Antibody Fv mutants against a Paenibacillus pyridoxamine 5'-phosphate oxidase family protein

This site mixes aromatic, polar and charged side chains across strands and helices. A binder has to cover the greasy parts while compensating any polar group it takes out of water. The target is a pyridoxamine 5'-phosphate oxidase family protein from Paenibacillus, and the binder is an antibody Fv.

Target sequence: MDYVQGFKEIMEVSGHLALATSADNKPNVRVMSHFYDADQGIVYVSTFKQSPKTAEFAANDKIAFTTLPEAATGRLVRVTDATVKKSEHSVYDLEAGFTKNNPSFAFTLKEAGPMFEVYEFHFNEAIVTMGHMQMETITL

Starting Fv: VH: QVQLQESGPGLVKPSQTLSLTCSFSGFIYDPDFSGIGWIRQPSGKGLEWLAHILMRGDIYYNPSLKSRLTISKDTSKNQVSLKITSVTAADTAVYFCAHSHLVFLESNYWGQGTLVTVSS VL: DIQMTQSTSSLSASVGDRVTITCRASQSIDKALNWYQQKPGKAVKLLIYYTDKLQSGVPSRFSGSGSGTDYTLTISSLQQEDFATYFCQQMSLSSATFGQGTKLEIK

Co-folded model of the target and the binder:
């Protein structure tokens, strides 16, 4: 079982993840669109500039996330120790990435693109689930 | 599970204001990219979009009906309301609320609908 | 305003038939088109989004295609449960517009 290859395959096609945040000892979670940049090992997300989650990121930069289980295989990637930082990139700089697995987002960007900002998730380990009882932590 | 339920008055007299409420639960998507919309269907006719409100607060109306529509949300109650002023028989329809996903640009979850009849 | 037109209001077919339902937009919508199924007494169901993306749980006999202004929904082998009205829709952040619907009647 090649868990590193499994990680790459899952992250290449994943369009959504569940993001966990915490601020003032209060957890929060939501499902977001994202993309993974395999060359840099970074997950990118976009959000509205005045979103409550941006204040949560500023208060506590520790986050966790999981991709959604693949419908056919149940495969997923979970990261329990990641940090978030605001990206130097605009949403337009990364439009190709954001629209690869979520092509309708291009129309949302046309209507609301100036209202978005981009965040980066940085992590060194991931838990890869390939099936029932087939789970391993990999180092990146 | 995402669940939506419409409630409304059933019967409204002409010239009055029609008020509808959508109660919702189970949304897992980021509120920045979620909305609740209202769609109506007169008997034997097609679907007409009326309005939607994003969970972050932005409001959009069908331009042809905008002057008579008010949409609002009460996040503490998980409710979205729609008011239609100065109703006529043309406003008789089944009214649906639906969740919209603003990355996929689709409405995947719909209520069952509530019939409103405008009659003297 | 973008207008969506389904020129066929009613279509009759037999179980096992290949059925095609068409939708035309008043201007190019760059594949931003959805298909919905409505059965009497049931909630409206999303079938296809972004022209050809099959919603989870929708049978693979449903498919979509198109570009520009012209779009189609295809049912490759019609089943008894496919008796319904089908709507196309263009959706954006600020609006949604439905076609008039095509009622599919099974002979």

All structures and effects here are computed predictions, judged at the interface rather than measured. Heavy- and light-chain residues carry the prefixes H: and L:, target residues carry none, and numbering is sequential along each chain. Each mutant is made from, and compared with, the incumbent, the best design so far.

Mutant 1. L:M91Y puts an aromatic ring in place of a CDR-L3 methionine that has no consistent target contact. Predicted affinity falls sharply, and the starting design remains the incumbent. The mutant cannot be placed reliably on the target, so no contacts explain the loss. The ring may be hard to accommodate among the loops as they stand.

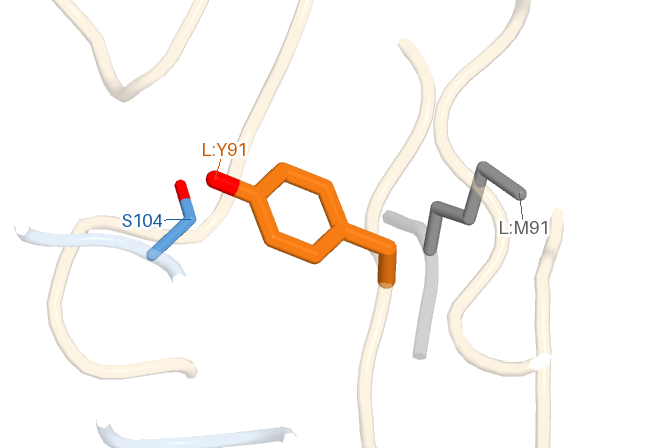
L:M91Y overlaid on the incumbent's pose near target S104, with the old side chain gray, the new one orange and the target blue. Throughout, dashed lines are the polar contacts of just the one model drawn; the description keeps to bonds found in a majority of the models.

Mutant 2. H:L105F enlarges a CDR-H3 leucine that rests against S104 and F107 on a target helix. The mutant is predicted to bind far worse and is dropped. Its binding geometry is uncertain, but a rigid phenyl ring plausibly overfills the space that leucine occupies.

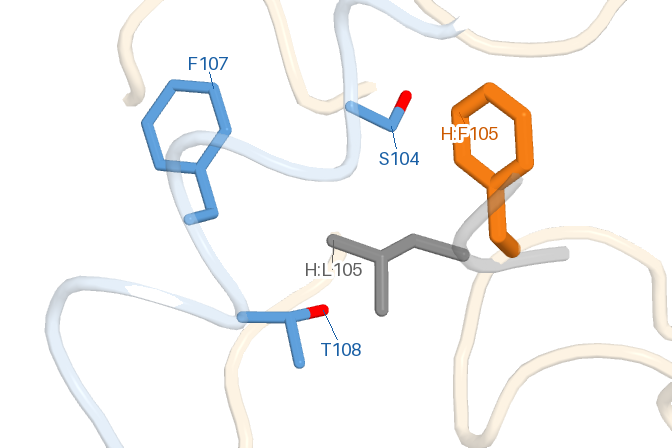
H:L105F overlaid on the incumbent's pose, with target S104, F107 and T108.

Mutant 3. H:R56A cuts back to a methyl group the CDR-H2 arginine that lies against target F48. Predicted affinity falls steeply, so arginine stays. No dependable complex emerges. Alanine probably cannot reach the ring, which arginine can cover with its long chain and flat guanidinium group.

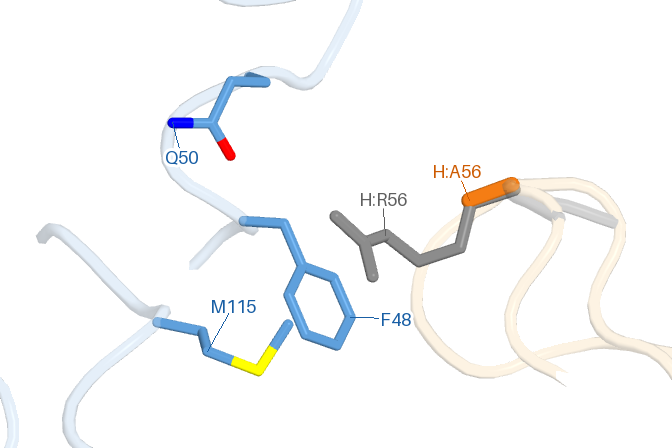
H:R56A on the incumbent's pose, beside target F48, Q50 and M115.

Mutant 4. H:Y29P replaces a CDR-H1 tyrosine that contacts target H16 and V31. This mutant is predicted to bind much worse and is set aside. Its placement is unresolved. Proline removes the aromatic surface and restricts the backbone, which may disturb the neighbouring residues' main-chain hydrogen bonds to V31.

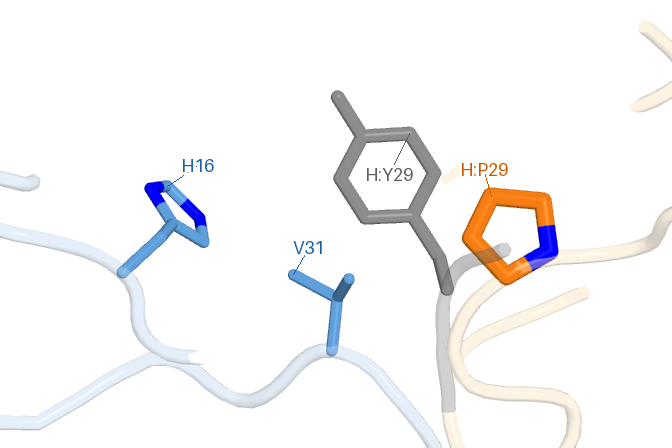
H:Y29P with target H16 and V31.

Mutant 5. H:D30S changes a CDR-H1 aspartate that forms a salt bridge with target K53, touches R30 and M32, and pairs its backbone with V31. Predicted affinity falls a long way, and the incumbent holds. The model settles on no trustworthy arrangement. Serine is short and neutral, so loss of the charge facing K53 is a likely cause.

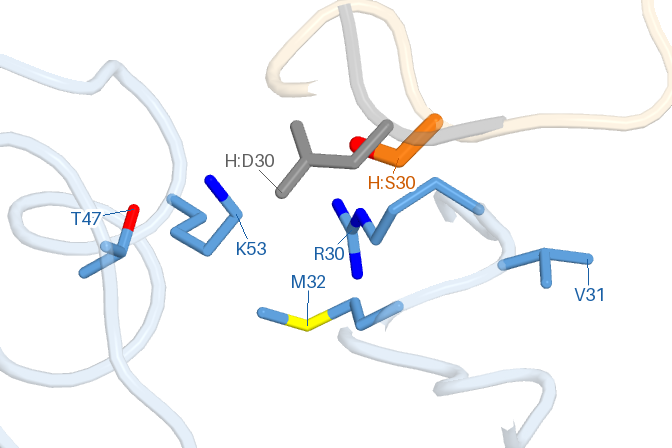
H:D30S on the incumbent's pose, among target R30, V31, M32 and K53.

Mutant 6. H:D32Y alters the nearby aspartate, which also pairs with target K53, hydrogen-bonds to T47 and S51, and leans on F48. The mutant is predicted to bind far worse and is discarded. Its contacts cannot be assigned with confidence. A bulky, uncharged ring presumably suits this polar spot less than a compact carboxylate does.

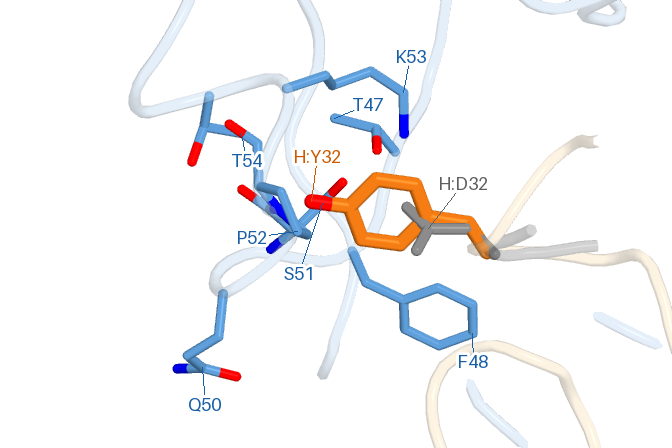
H:D32Y on the incumbent's pose, with target residues including T47, F48, S51 and K53.

Mutant 7. H:D32N turns the same aspartate into its amide, keeping the shape presented to T47, F48, S51 and K53. Predicted affinity again falls sharply, and aspartate is retained. The bound arrangement is uncertain here too. Since a near match in size fares poorly, as tyrosine does, the negative charge appears to be what matters.

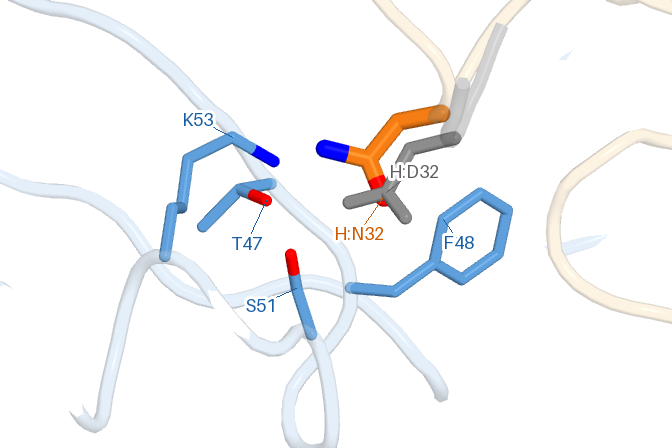
H:D32N overlaid on the incumbent's pose near target T47, F48, S51 and K53.

Mutant 8. H:D30T puts a branched alcohol in place of the aspartate that meets target R30, V31, M32 and K53. The mutant is predicted to bind much worse, leaving the incumbent unchanged. No reliable placement results. Taken with serine, this suggests that a hydroxyl cannot stand in for the carboxylate beside a lysine and an arginine.

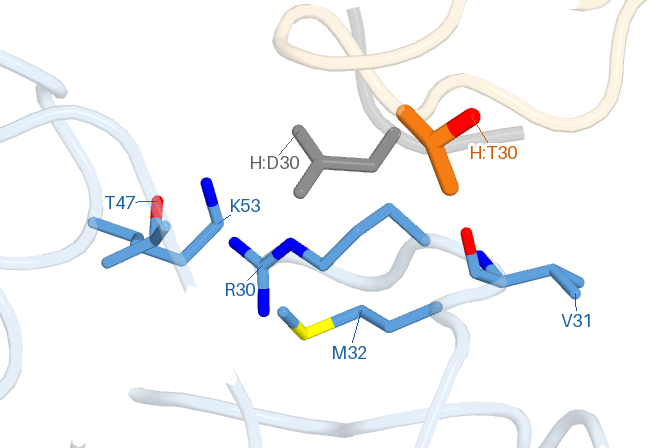
H:D30T on the incumbent's pose, with target R30, V31, M32 and K53.

Mutant 9. L:K53L swaps a CDR-L2 lysine, which only grazes target P103, for leucine. Predicted affinity rises greatly, and this mutant becomes the incumbent. Leucine sits against P103, and H:V103 gains a backbone hydrogen bond to S104, while H:L105 loses its packing with S104 and L:S94 its hydrogen bond to E111. The nonpolar proline ring probably favors a hydrocarbon partner over a flexible, charged one.

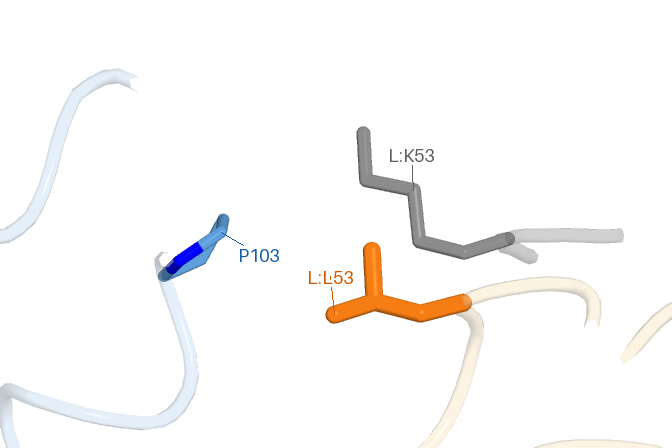
L:K53L beside target P103.

Mutant 10. H:F104N gives a small amide to a CDR-H3 position whose phenylalanine lies against target H16 and makes a backbone hydrogen bond to S104. The mutant is predicted to bind better and takes over as incumbent. Asparagine hydrogen-bonds to H16 and S33. H:L102 and H:V103 now reach F116, and H:L105 regains S104, although H:I28 lets go of V31 and H:D32 loses its bond to T47. The amide likely satisfies polar groups that the ring could only cover, and may let the loop settle closer.

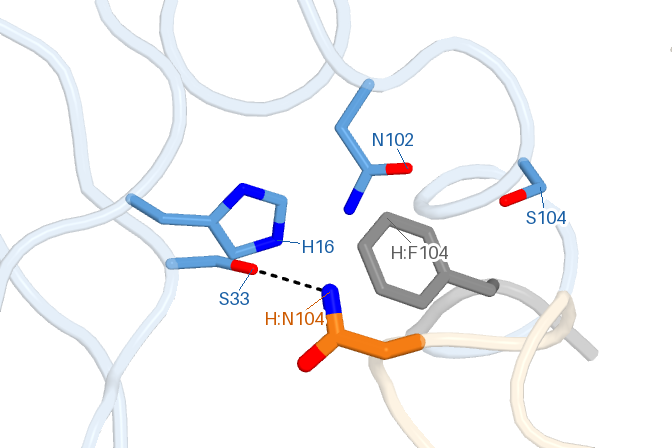
H:F104N with target H16, S33, N102 and S104.

Mutant 11. H:L105S makes the leucine that contacts target S104 and F107 small and polar. Predicted affinity falls, so leucine is kept. Serine hardly reaches either residue. L:A32 also loses F107 and H:D30 loses R30, while H:D32 picks up F48. Together with the phenylalanine result, this points to a space suited to a medium-sized aliphatic side chain.

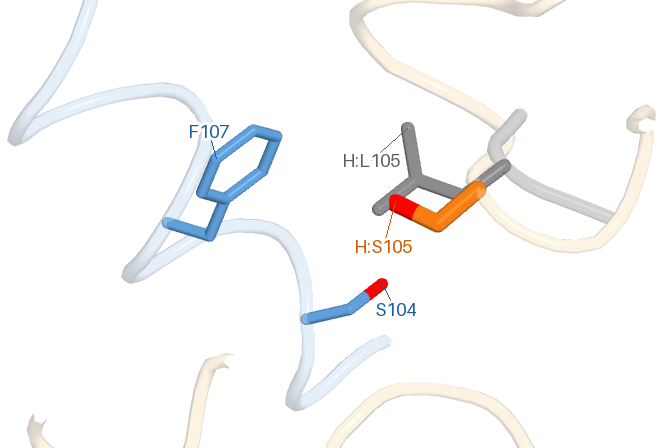
H:L105S next to target S104 and F107.

Mutant 12. H:F33L exchanges a CDR-H1 phenylalanine, nestled against target T47, F48 and F116, for leucine. Predicted affinity is essentially unchanged, and the incumbent keeps its place. Leucine holds F48 and F116 but not T47, and H:D32 adds contacts with S51 and P52. Hydrophobic bulk seems to count for more here than aromaticity.

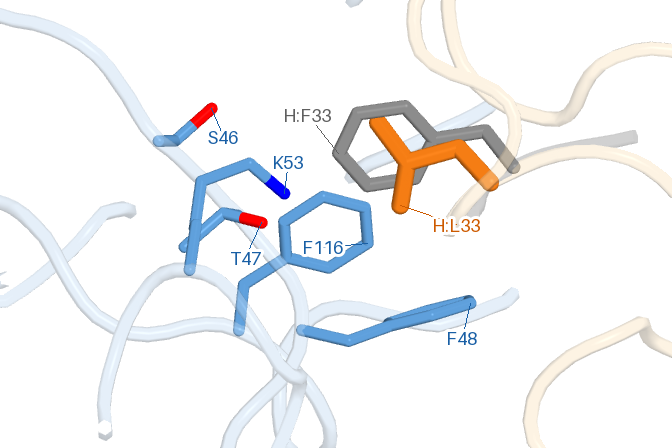
H:F33L among target S46, T47, F48, K53 and F116.

Mutant 13. L:M91Y is now made in an Fv carrying L:K53L and H:F104N, where the methionine touches target F107. The mutant is predicted to bind better and becomes the incumbent. Tyrosine also lies against F107, and L:Y50 loses its contact with P103. The reversal from mutant 1 suggests that the intervening mutations bring this position within reach of F107, where a ring can offer a broader packing surface.

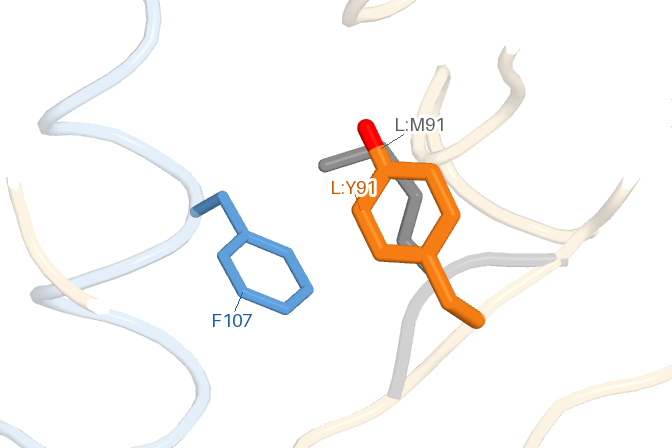
L:M91Y beside target F107.

Mutant 14. H:M55L introduces a branched side chain at a CDR-H2 methionine with no persistent target contact. Predicted affinity falls steeply, and methionine stays. Leucine makes no lasting contact either. Elsewhere, H:D30 loses R30 and H:D32 its hydrogen bond to S51, while H:F27 meets V31 and H:Y29 meets target L68. Direct contacts do not explain the result, but methionine may support the shape of CDR-H1 from within the antibody.

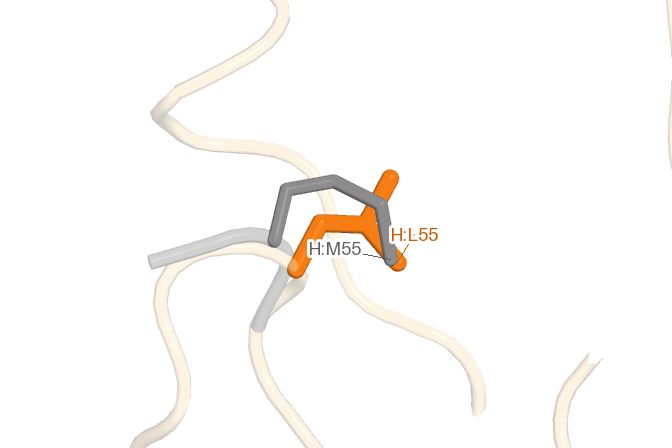
H:M55L, with no target residue near enough to be drawn.

Mutant 15. H:L102T shortens a CDR-H3 leucine that fits against target F48, A112 and F116 and has a backbone hydrogen bond to T108. The mutant is predicted to bind far worse and is not kept. Threonine merely brushes T108, and H:D32 loses its bond to S51. The smaller, more polar side chain probably leaves a hydrophobic hollow unfilled.

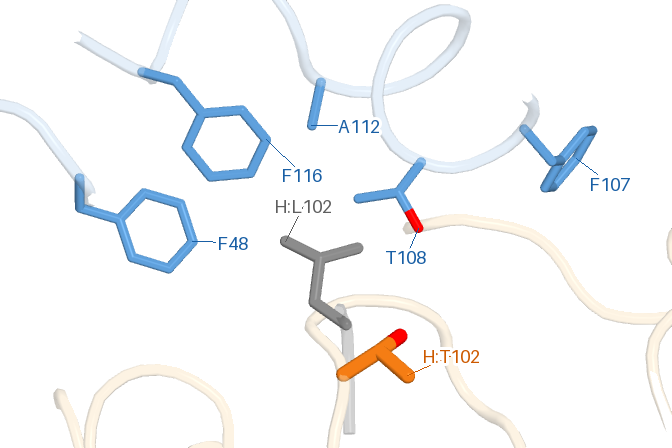
H:L102T with target F48, F107, T108, A112 and F116.

The best design overall is mutant 13, which carries L:K53L, H:F104N and L:M91Y. It is predicted to bind far better than the start, and its interface is modelled with confidence.

Final Fv: VH: QVQLQESGPGLVKPSQTLSLTCSFSGFIYDPDFSGIGWIRQPSGKGLEWLAHILMRGDIYYNPSLKSRLTISKDTSKNQVSLKITSVTAADTAVYFCAHSHLVNLESNYWGQGTLVTVSS VL: DIQMTQSTSSLSASVGDRVTITCRASQSIDKALNWYQQKPGKAVKLLIYYTDLLQSGVPSRFSGSGSGTDYTLTISSLQQEDFATYFCQQYSLSSATFGQGTKLEIK

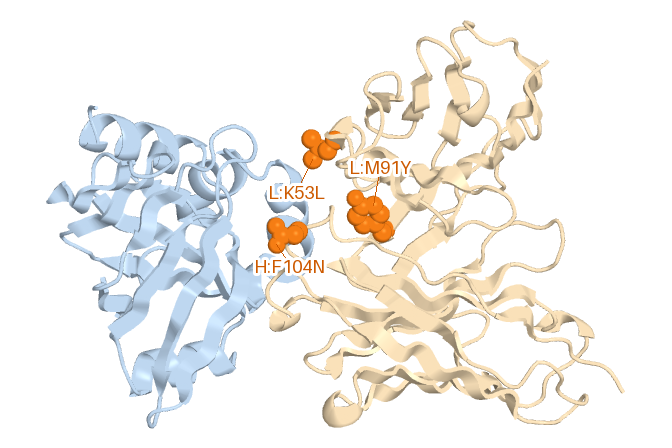
The whole final complex, with the target pale blue, the binder pale orange and the side chains that differ from the start as orange spheres.

Against this target, the predictions favor aspartates at H:30 and H:32, both facing K53, and every neutral replacement tried there is costly. They also favor a small hydrogen-bonding amide over a phenyl ring at H:104, opposite target H16 and S33.

Around these polar contacts, the modelled interface relies on fitted packing. The patch around F48 and F116 takes H:L102, H:V103, the long side chain of H:R56, and either phenylalanine or leucine at H:33. The helix bearing P103, S104 and F107 favors leucines at L:53 and H:105, plus tyrosine at L:91, which helps only in the background carrying the other two mutations.

The predictions argue against small polar residues at H:102 or H:105, phenylalanine at H:105, alanine at H:56, and proline in place of H:Y29, which covers target H16 and V31. They also favor keeping H:M55, where even a conservative change away from direct contact sharply lowers predicted affinity.